Student: The target is a SnoaL-like polyketide cyclase from the Terrabacteria group.

Target sequence: MKQRVTQMRPLMSDLNFSIEVGPIVDGDLVVVRWAATGHYGGGVPGAAAPGGTAVLFHGTDLLRVADHLIVEYWLNADSLSLMTQLQVGAG

Starting nanobody: QLQLVESGGGLVQAGGSMRLSCAASGSISNKYMGWHRQAPGKQRELVAAILGDIPLYDDSVKGRFTISRDNTKNTVYLQMNSLKVEDTAVYYCARLVPIGGFYADYWGQGTQVTVSS

Co-folded model of the target and the binder:
């Protein structure tokens, strides 16, 4: 499988991602738990938090790797925690 | 702001070897890092990534390229062996964010690698 170059424009200009746990390797699976910190730049529909609001949220990458190639990728991010910090639906 | 500065590019004969370095202005020890390349007229493509200490490669370079890191020097390396003319490209160091399929949030300015036959 050919890896694609993907660019995503983050909603936070100072997003800082860090590995908290791992990599954990078992067979062809690799798992990383990460934390992301930053300051909200605005633009989330329904969010009442002002621009500049500090955020911290977490996620997990689960990858299946064959011959050093990513063959499957699952991302789980704690979006509810992030939306709560941005006060989505609060007002 | 994180700054990434690539070095080590140049002209090399096909079949030769070259090592690229990427010096970071801050700690990269707990970051996903990668190398991309852009050949003339082509889209920029991820060729290697290192997730902590786990290296990953695009199929076109597997077995020929090796990504590594030295966290005490905040430096990422790309060792390129058995180079082919089609490896000619500008090579970019990047810090990767796992959201959205390894989005690059910081890029270096790039270093040219030219492989002659």
């Amino acid at each position: 499988m050919k890896q694609r170059v993907t660019q995503m424009r983050p909603l936070m200009s100072d997003l800082n991602f860090s590995i908290e746990v791992g990599p954990i390797v078992d067979g062809d699976l690799v798992v990383v738990r990460w934390a992301a910190t930053g300051h909200y730049g605005g633009g989330v529909p329904g969010a009442a938090a002002p621009g500049g609001t500090a955020v911290l949220f977490h996620g997990t990458d689960l990858l299946r790797v064959a011959d050093h190639l990513i063959v499957e990728y699952w991302l789980n991010a704690d979006s509810l925690s992030l939306m709560t910090q941005l006060q989505v639906g609060a007002g | 702001q994180l700054q990434l500065v690539e070095s080590g590019g140049g002209l090399v004969q096909a079949g030769g070897s070259m090592r690229l370095s990427c010096a970071a202005s801050g700690s990269i020890s707990n970051k996903y890092m990668g190398w991309h390349r852009q050949a003339p007229g082509k889209q920029r493509e991820l060729v290697a990534a290192i997730l902590g200490d786990i290296p990953l490669y695009d199929d076109s370079v597997k077995g020929r390229f090796t990504i590594s890191r030295d966290n005490t020097k905040n430096t990422v390396y790309l060792q390129m062996n058995s180079l082919k003319v089609e490896d000619t490209a500008v090579y970019y160091c990047a810090r990767l964010v796992p959201i959205g399929g390894f989005y690059a949030d910081y890029w270096g300015q790039g270093t040219q690698v030219t492989v002659s036959s």

Tutor: All structures and binding effects here are model predictions, so experiments might show something different.

Student: Numbering each chain sequentially, what does the binder mutation Y103N in CDR3 do?

Tutor: It ranks better and becomes the incumbent, the design to beat. Neither tyrosine nor asparagine keeps a steady contact with the target, so the gain has no clear local explanation. Elsewhere, the backbone of binder G100 gains a hydrogen bond to target Y73, binder P55 trades its backbone bond to target H68 for packing, and binder N30 stops packing against target S18 and I19.

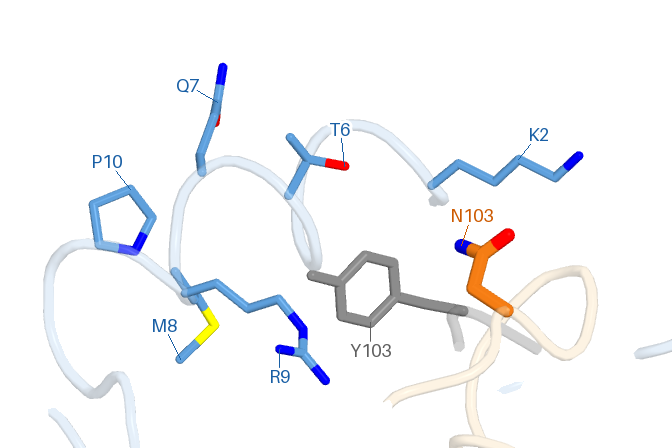
Y103N near target M8, R9 and P10, with the old side chain gray, the new one orange and target residues blue. Dashes in these pictures mark polar contacts in a single prediction; the text follows the consensus of the predictions, so the two can differ.

Student: With N103 in place, what about I99F and F102L, also in CDR3?

Tutor: The mutant ranks about the same, so the incumbent stays. Binder I99 lies against target V5, F17, W34 and L75, while phenylalanine meets W34, F57 and L75. Binder position 102 moves from target I70 to Y73, and binder G100 loses its hydrogen bond. One set of hydrophobic contacts seems to substitute for another.

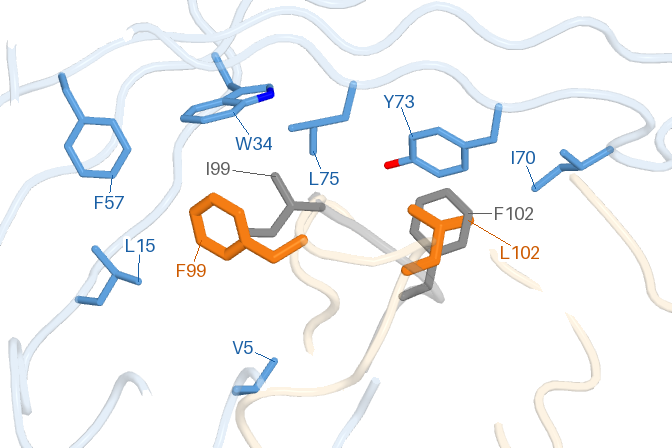
I99F and F102L among target W34, F57, I70, Y73 and L75.

Student: How does P55S in CDR2 fare alongside V97A in CDR3?

Tutor: It comes out roughly level, and neither mutation is kept. Serine replaces proline's packing against target H68 with hydrogen bonding, and alanine still reaches target F17, as valine does. Binder G100 again loses its bond, and the exchanges bring no net benefit.

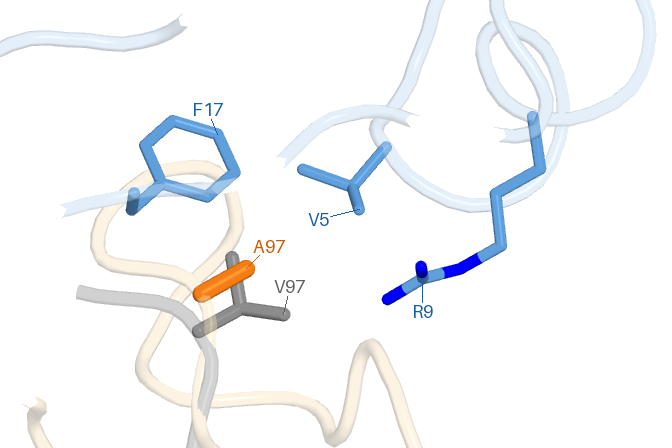
V97A beside target V5, R9 and F17.

Student: And Y32L in CDR1 with D105A in CDR3?

Tutor: That pair ranks worse. Binder Y32 rests against target I19 and V32 and hydrogen-bonds to D61, whereas leucine has no hydroxyl and only grazes I19. Binder D105 hardly meets the target, though alanine there makes a backbone bond to target R9. That bond and new packing by binder L51 against target I19 and V32 do not rescue the mutant. Losing the tyrosine is the likelier cause, but the pair does not isolate it.

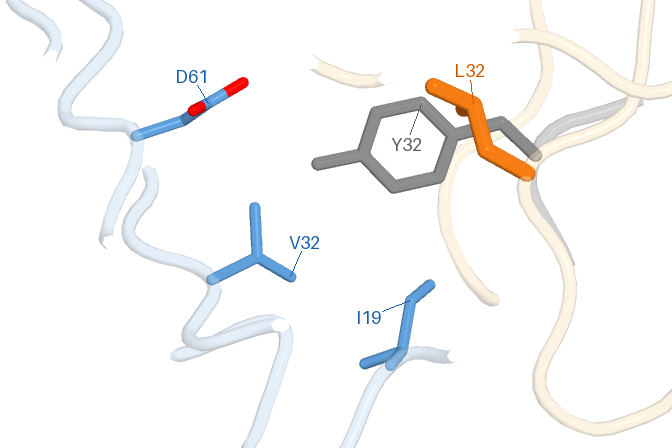
Y32L with target I19, V32 and D61.

Student: What happens with G52Q in CDR2 and P98N in CDR3?

Tutor: This mutant ranks far worse, and it cannot be placed reliably on the target. In the incumbent, binder P98 sits against target F17 and W34, with a backbone bond to Y73, while binder G52 just brushes target I19 and P23. Polar asparagine may suit the aromatic patch poorly, or glutamine may need more room than glycine leaves.

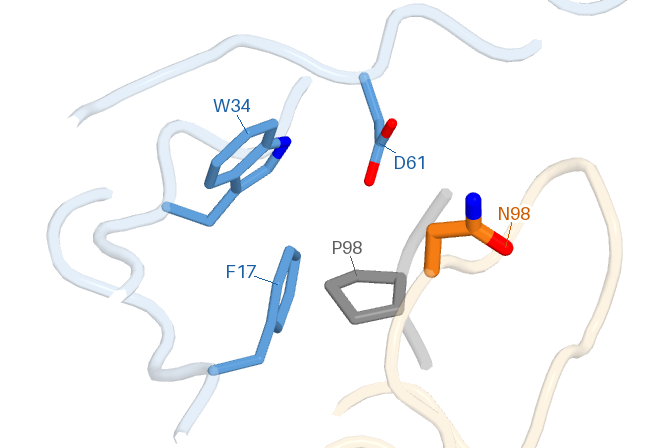
P98N with target F17, W34 and D61.

Student: What does G101N in CDR3 do alone?

Tutor: The ranking hardly moves, so glycine stays. It only skims target K2, and asparagine finds no lasting partner, which suggests that this position adds little to the interface.

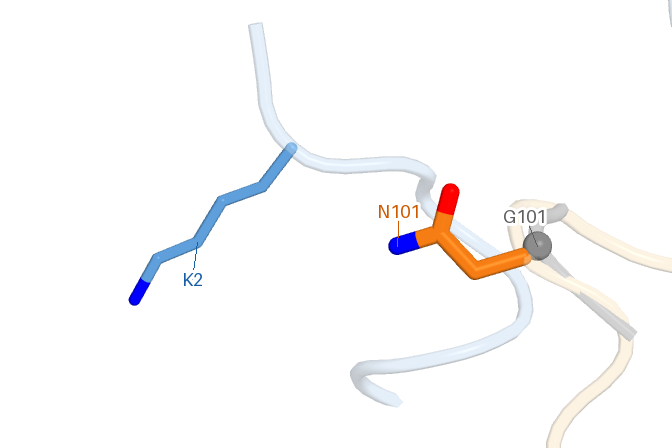
G101N and target K2.

Student: How about N30I in CDR1 together with I54E in CDR2?

Tutor: Together they rank far worse, leaving no dependable binding geometry. Binder N30 bonds backbone to backbone with target I19, which isoleucine could in principle do too. Binder I54, however, nestles against target P23, V25 and V30. Burying a charged glutamate on that nonpolar patch is a plausible cost, although N30I may contribute.

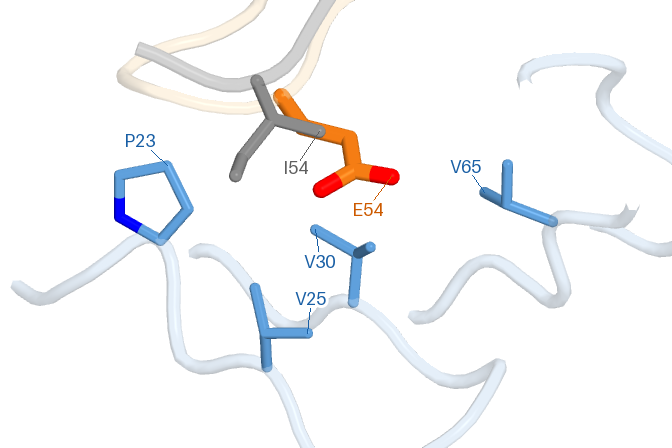
I54E with target P23, V25, V30 and V65, the mutant overlaid on the earlier design's pose.

Student: Where do R95L and P98V, both in CDR3, land?

Tutor: They rank far worse, and the binder's placement becomes uncertain. Leucine cannot supply the side-chain chemistry of binder R95, which hydrogen-bonds to target N16. Valine is still hydrophobic, but lacks the proline ring that restrains the loop and meets target F17 and W34. Either loss could be responsible.

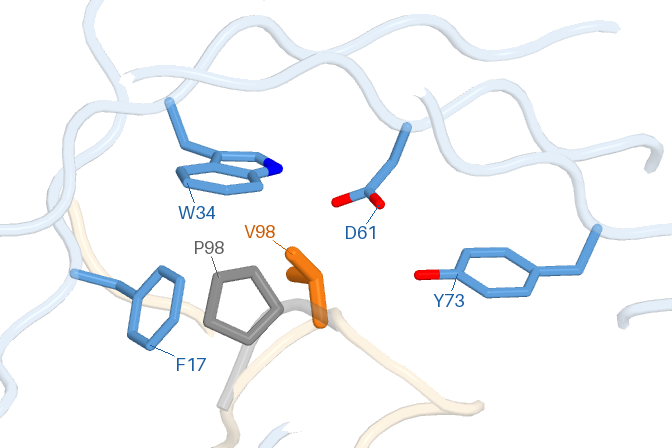
P98V alongside target F17, W34, D61 and Y73.

Student: What comes of combining L56H in CDR2 with I99V?

Tutor: The combination ranks far worse, with no trustworthy pose to inspect. In the incumbent, binder L56 contacts target V65 and I70, and binder I99 contacts target V5, F17, W34 and L75. Histidine adds polarity at one hydrophobic patch while valine shortens the reach into the other, so both may suffer.

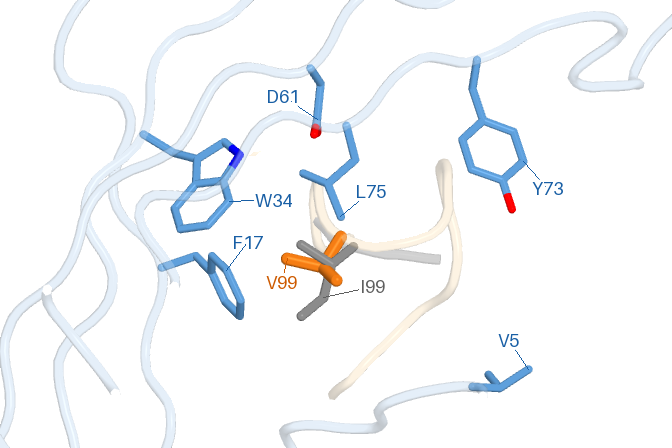
I99V among target V5, F17, W34 and L75.

Student: And G52S with L56F, both in CDR2?

Tutor: This one ranks worse. Serine now presses against target P23, and phenylalanine adds target L63 to leucine's partners, V65 and I70. But binder I54 loses target V25, and binder G100 loses its bond to target Y73. The added bulk may make contacts at the expense of the surrounding fit.

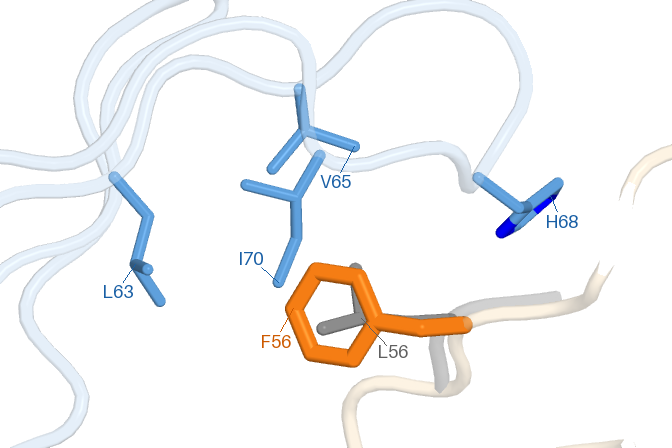
L56F with target L63, V65, H68 and I70.

Student: What is the effect of Y32N by itself?

Tutor: It ranks far worse, and no convincing complex emerges. This time the effect belongs to binder position 32 alone. Asparagine can form hydrogen bonds, but is probably too short and polar to cover target I19 and V32 while reaching D61, as tyrosine does.

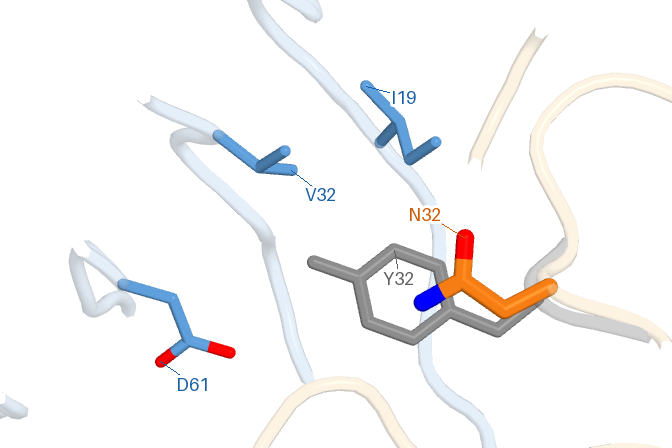
Y32N beside target I19, V32 and D61.

Student: How do Y57E and D58I in CDR2 compare with the incumbent?

Tutor: They rank better, and this mutant takes over. Like tyrosine, binder E57 lies against target H68 and bonds to it backbone to backbone. Either residue at binder position 58 makes only glancing contact with target L69. Binder P55 loses its packing and binder G100 its hydrogen bond, so the contacts do not explain the improvement.

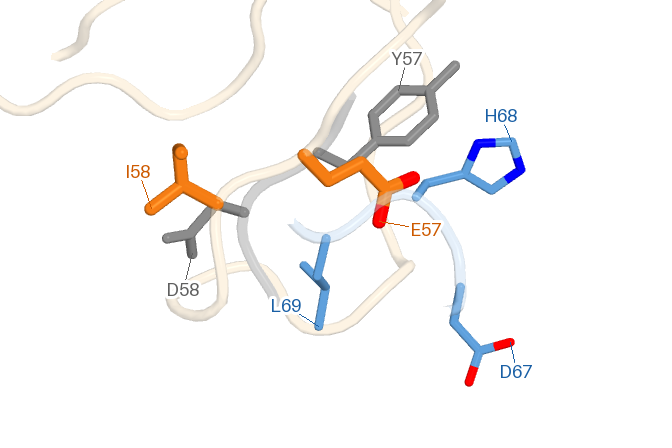
Y57E and D58I near target D67, H68 and L69.

Student: On that background, what does I99M do?

Tutor: The ranking is essentially unchanged, and isoleucine stays. Methionine covers the same target residues, F17, W34 and L75, consistent with a patch that accepts several sizeable hydrophobic side chains. A salt bridge appears between binder D105 and target R9 without evident benefit.

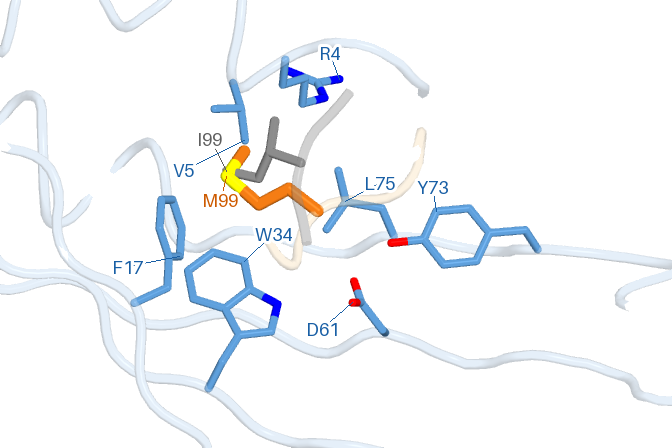
I99M among target F17, W34 and L75.

Student: What about P55H?

Tutor: That mutant ranks far worse. Proline now scarcely meets target H68, whereas histidine packs against it and makes a backbone hydrogen bond. Meanwhile, binder L51 loses contact with target L63. Since serine is tolerated here in the earlier pair, histidine's bulk seems a likelier problem than the absence of proline.

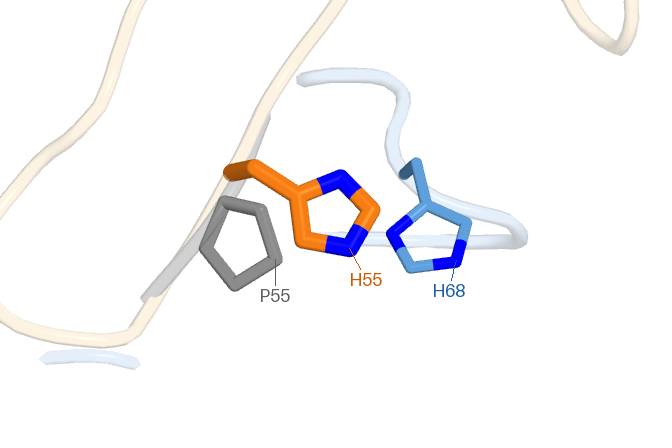
P55H next to target H68.

Student: How does L56W fare?

Tutor: It ranks far worse than the incumbent. Tryptophan keeps target V65 but loses I70, and the binder shifts. Despite some new contacts, binder L51 leaves target L63, binder I54 leaves target V30, and binder E57 loses its backbone bond to target H68. Together with the L56F mutant, this suggests a site with room for leucine but too little for large rings.

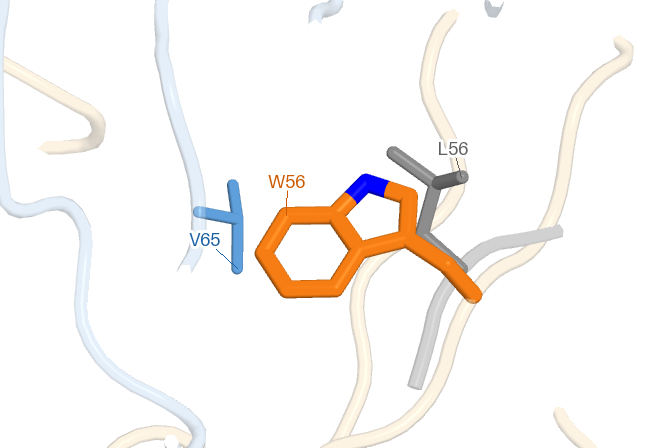
L56W with target V65, the old binder overlaid on the new pose.

Student: And I58D with V97G?

Tutor: The pair ranks better and becomes the incumbent. Binder position 58 returns to aspartate, still only brushing target L69. Glycine gives up most of valine's contact with target F17, while binder I99 stops packing against target W34 and binder F102 against target L63. These losses do not account for the gain. Aspartate may suit an exposed site, or glycine may relax the loop, but neither is isolated.

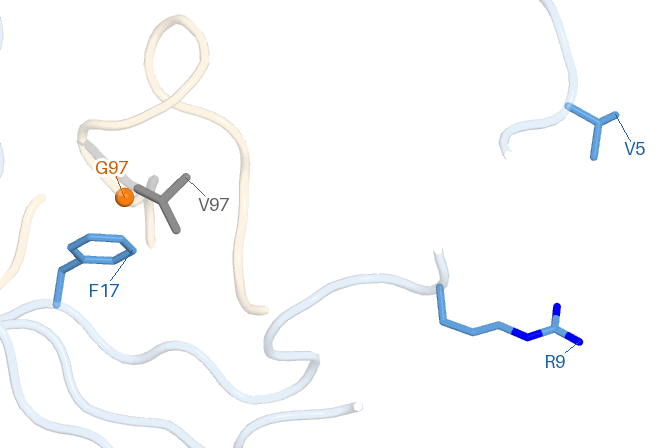
V97G near target V5, R9 and F17.

Student: Which design is best overall?

Tutor: That one, which carries Y57E, V97G and Y103N. It ranks far better than the start, and its interface is predicted with confidence.

Final sequence: QLQLVESGGGLVQAGGSMRLSCAASGSISNKYMGWHRQAPGKQRELVAAILGDIPLEDDSVKGRFTISRDNTKNTVYLQMNSLKVEDTAVYYCARLGPIGGFNADYWGQGTQVTVSS

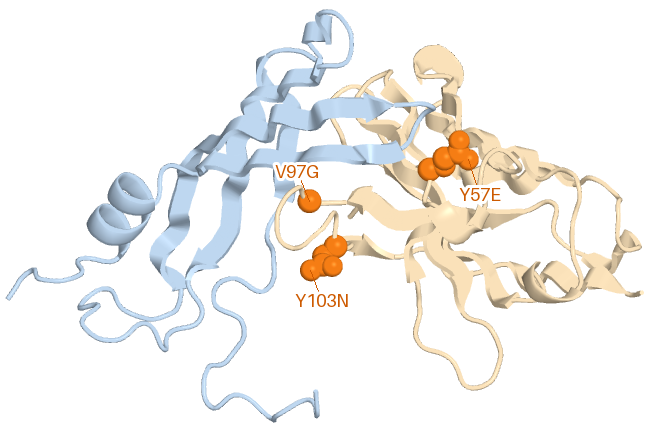
The whole final complex, with the target pale blue, the binder pale orange and side chains that differ from the start as orange spheres.

Student: So what does this target want from a binder?

Tutor: The predictions favor closely fitted hydrophobic side chains bordered by hydrogen bonds. In CDR1, that means binder Y32, spanning target I19, V32 and D61. Beside it, binder N30 pairs with the backbone of target I19, and binder K31, never varied here, bonds to target N16, F17 and S18.

In CDR2, they favor medium aliphatic residues: binder L51 against target L63, binder I54 against target P23, V25 and V30, and binder L56 against target V65 and I70. Binder E57 holds the backbone of target H68.

In CDR3, they favor keeping binder P98 against target F17 and W34, with sizeable hydrophobic residues at binder positions 99 and 102 and asparagine over tyrosine at 103. The case for binder I54 and P98 rests on contacts and paired mutations only.

They disfavor replacing binder Y32, putting polar or charged groups on the hydrophobic patches, and introducing histidine at binder position 55 or large rings at 56, even when new contacts appear.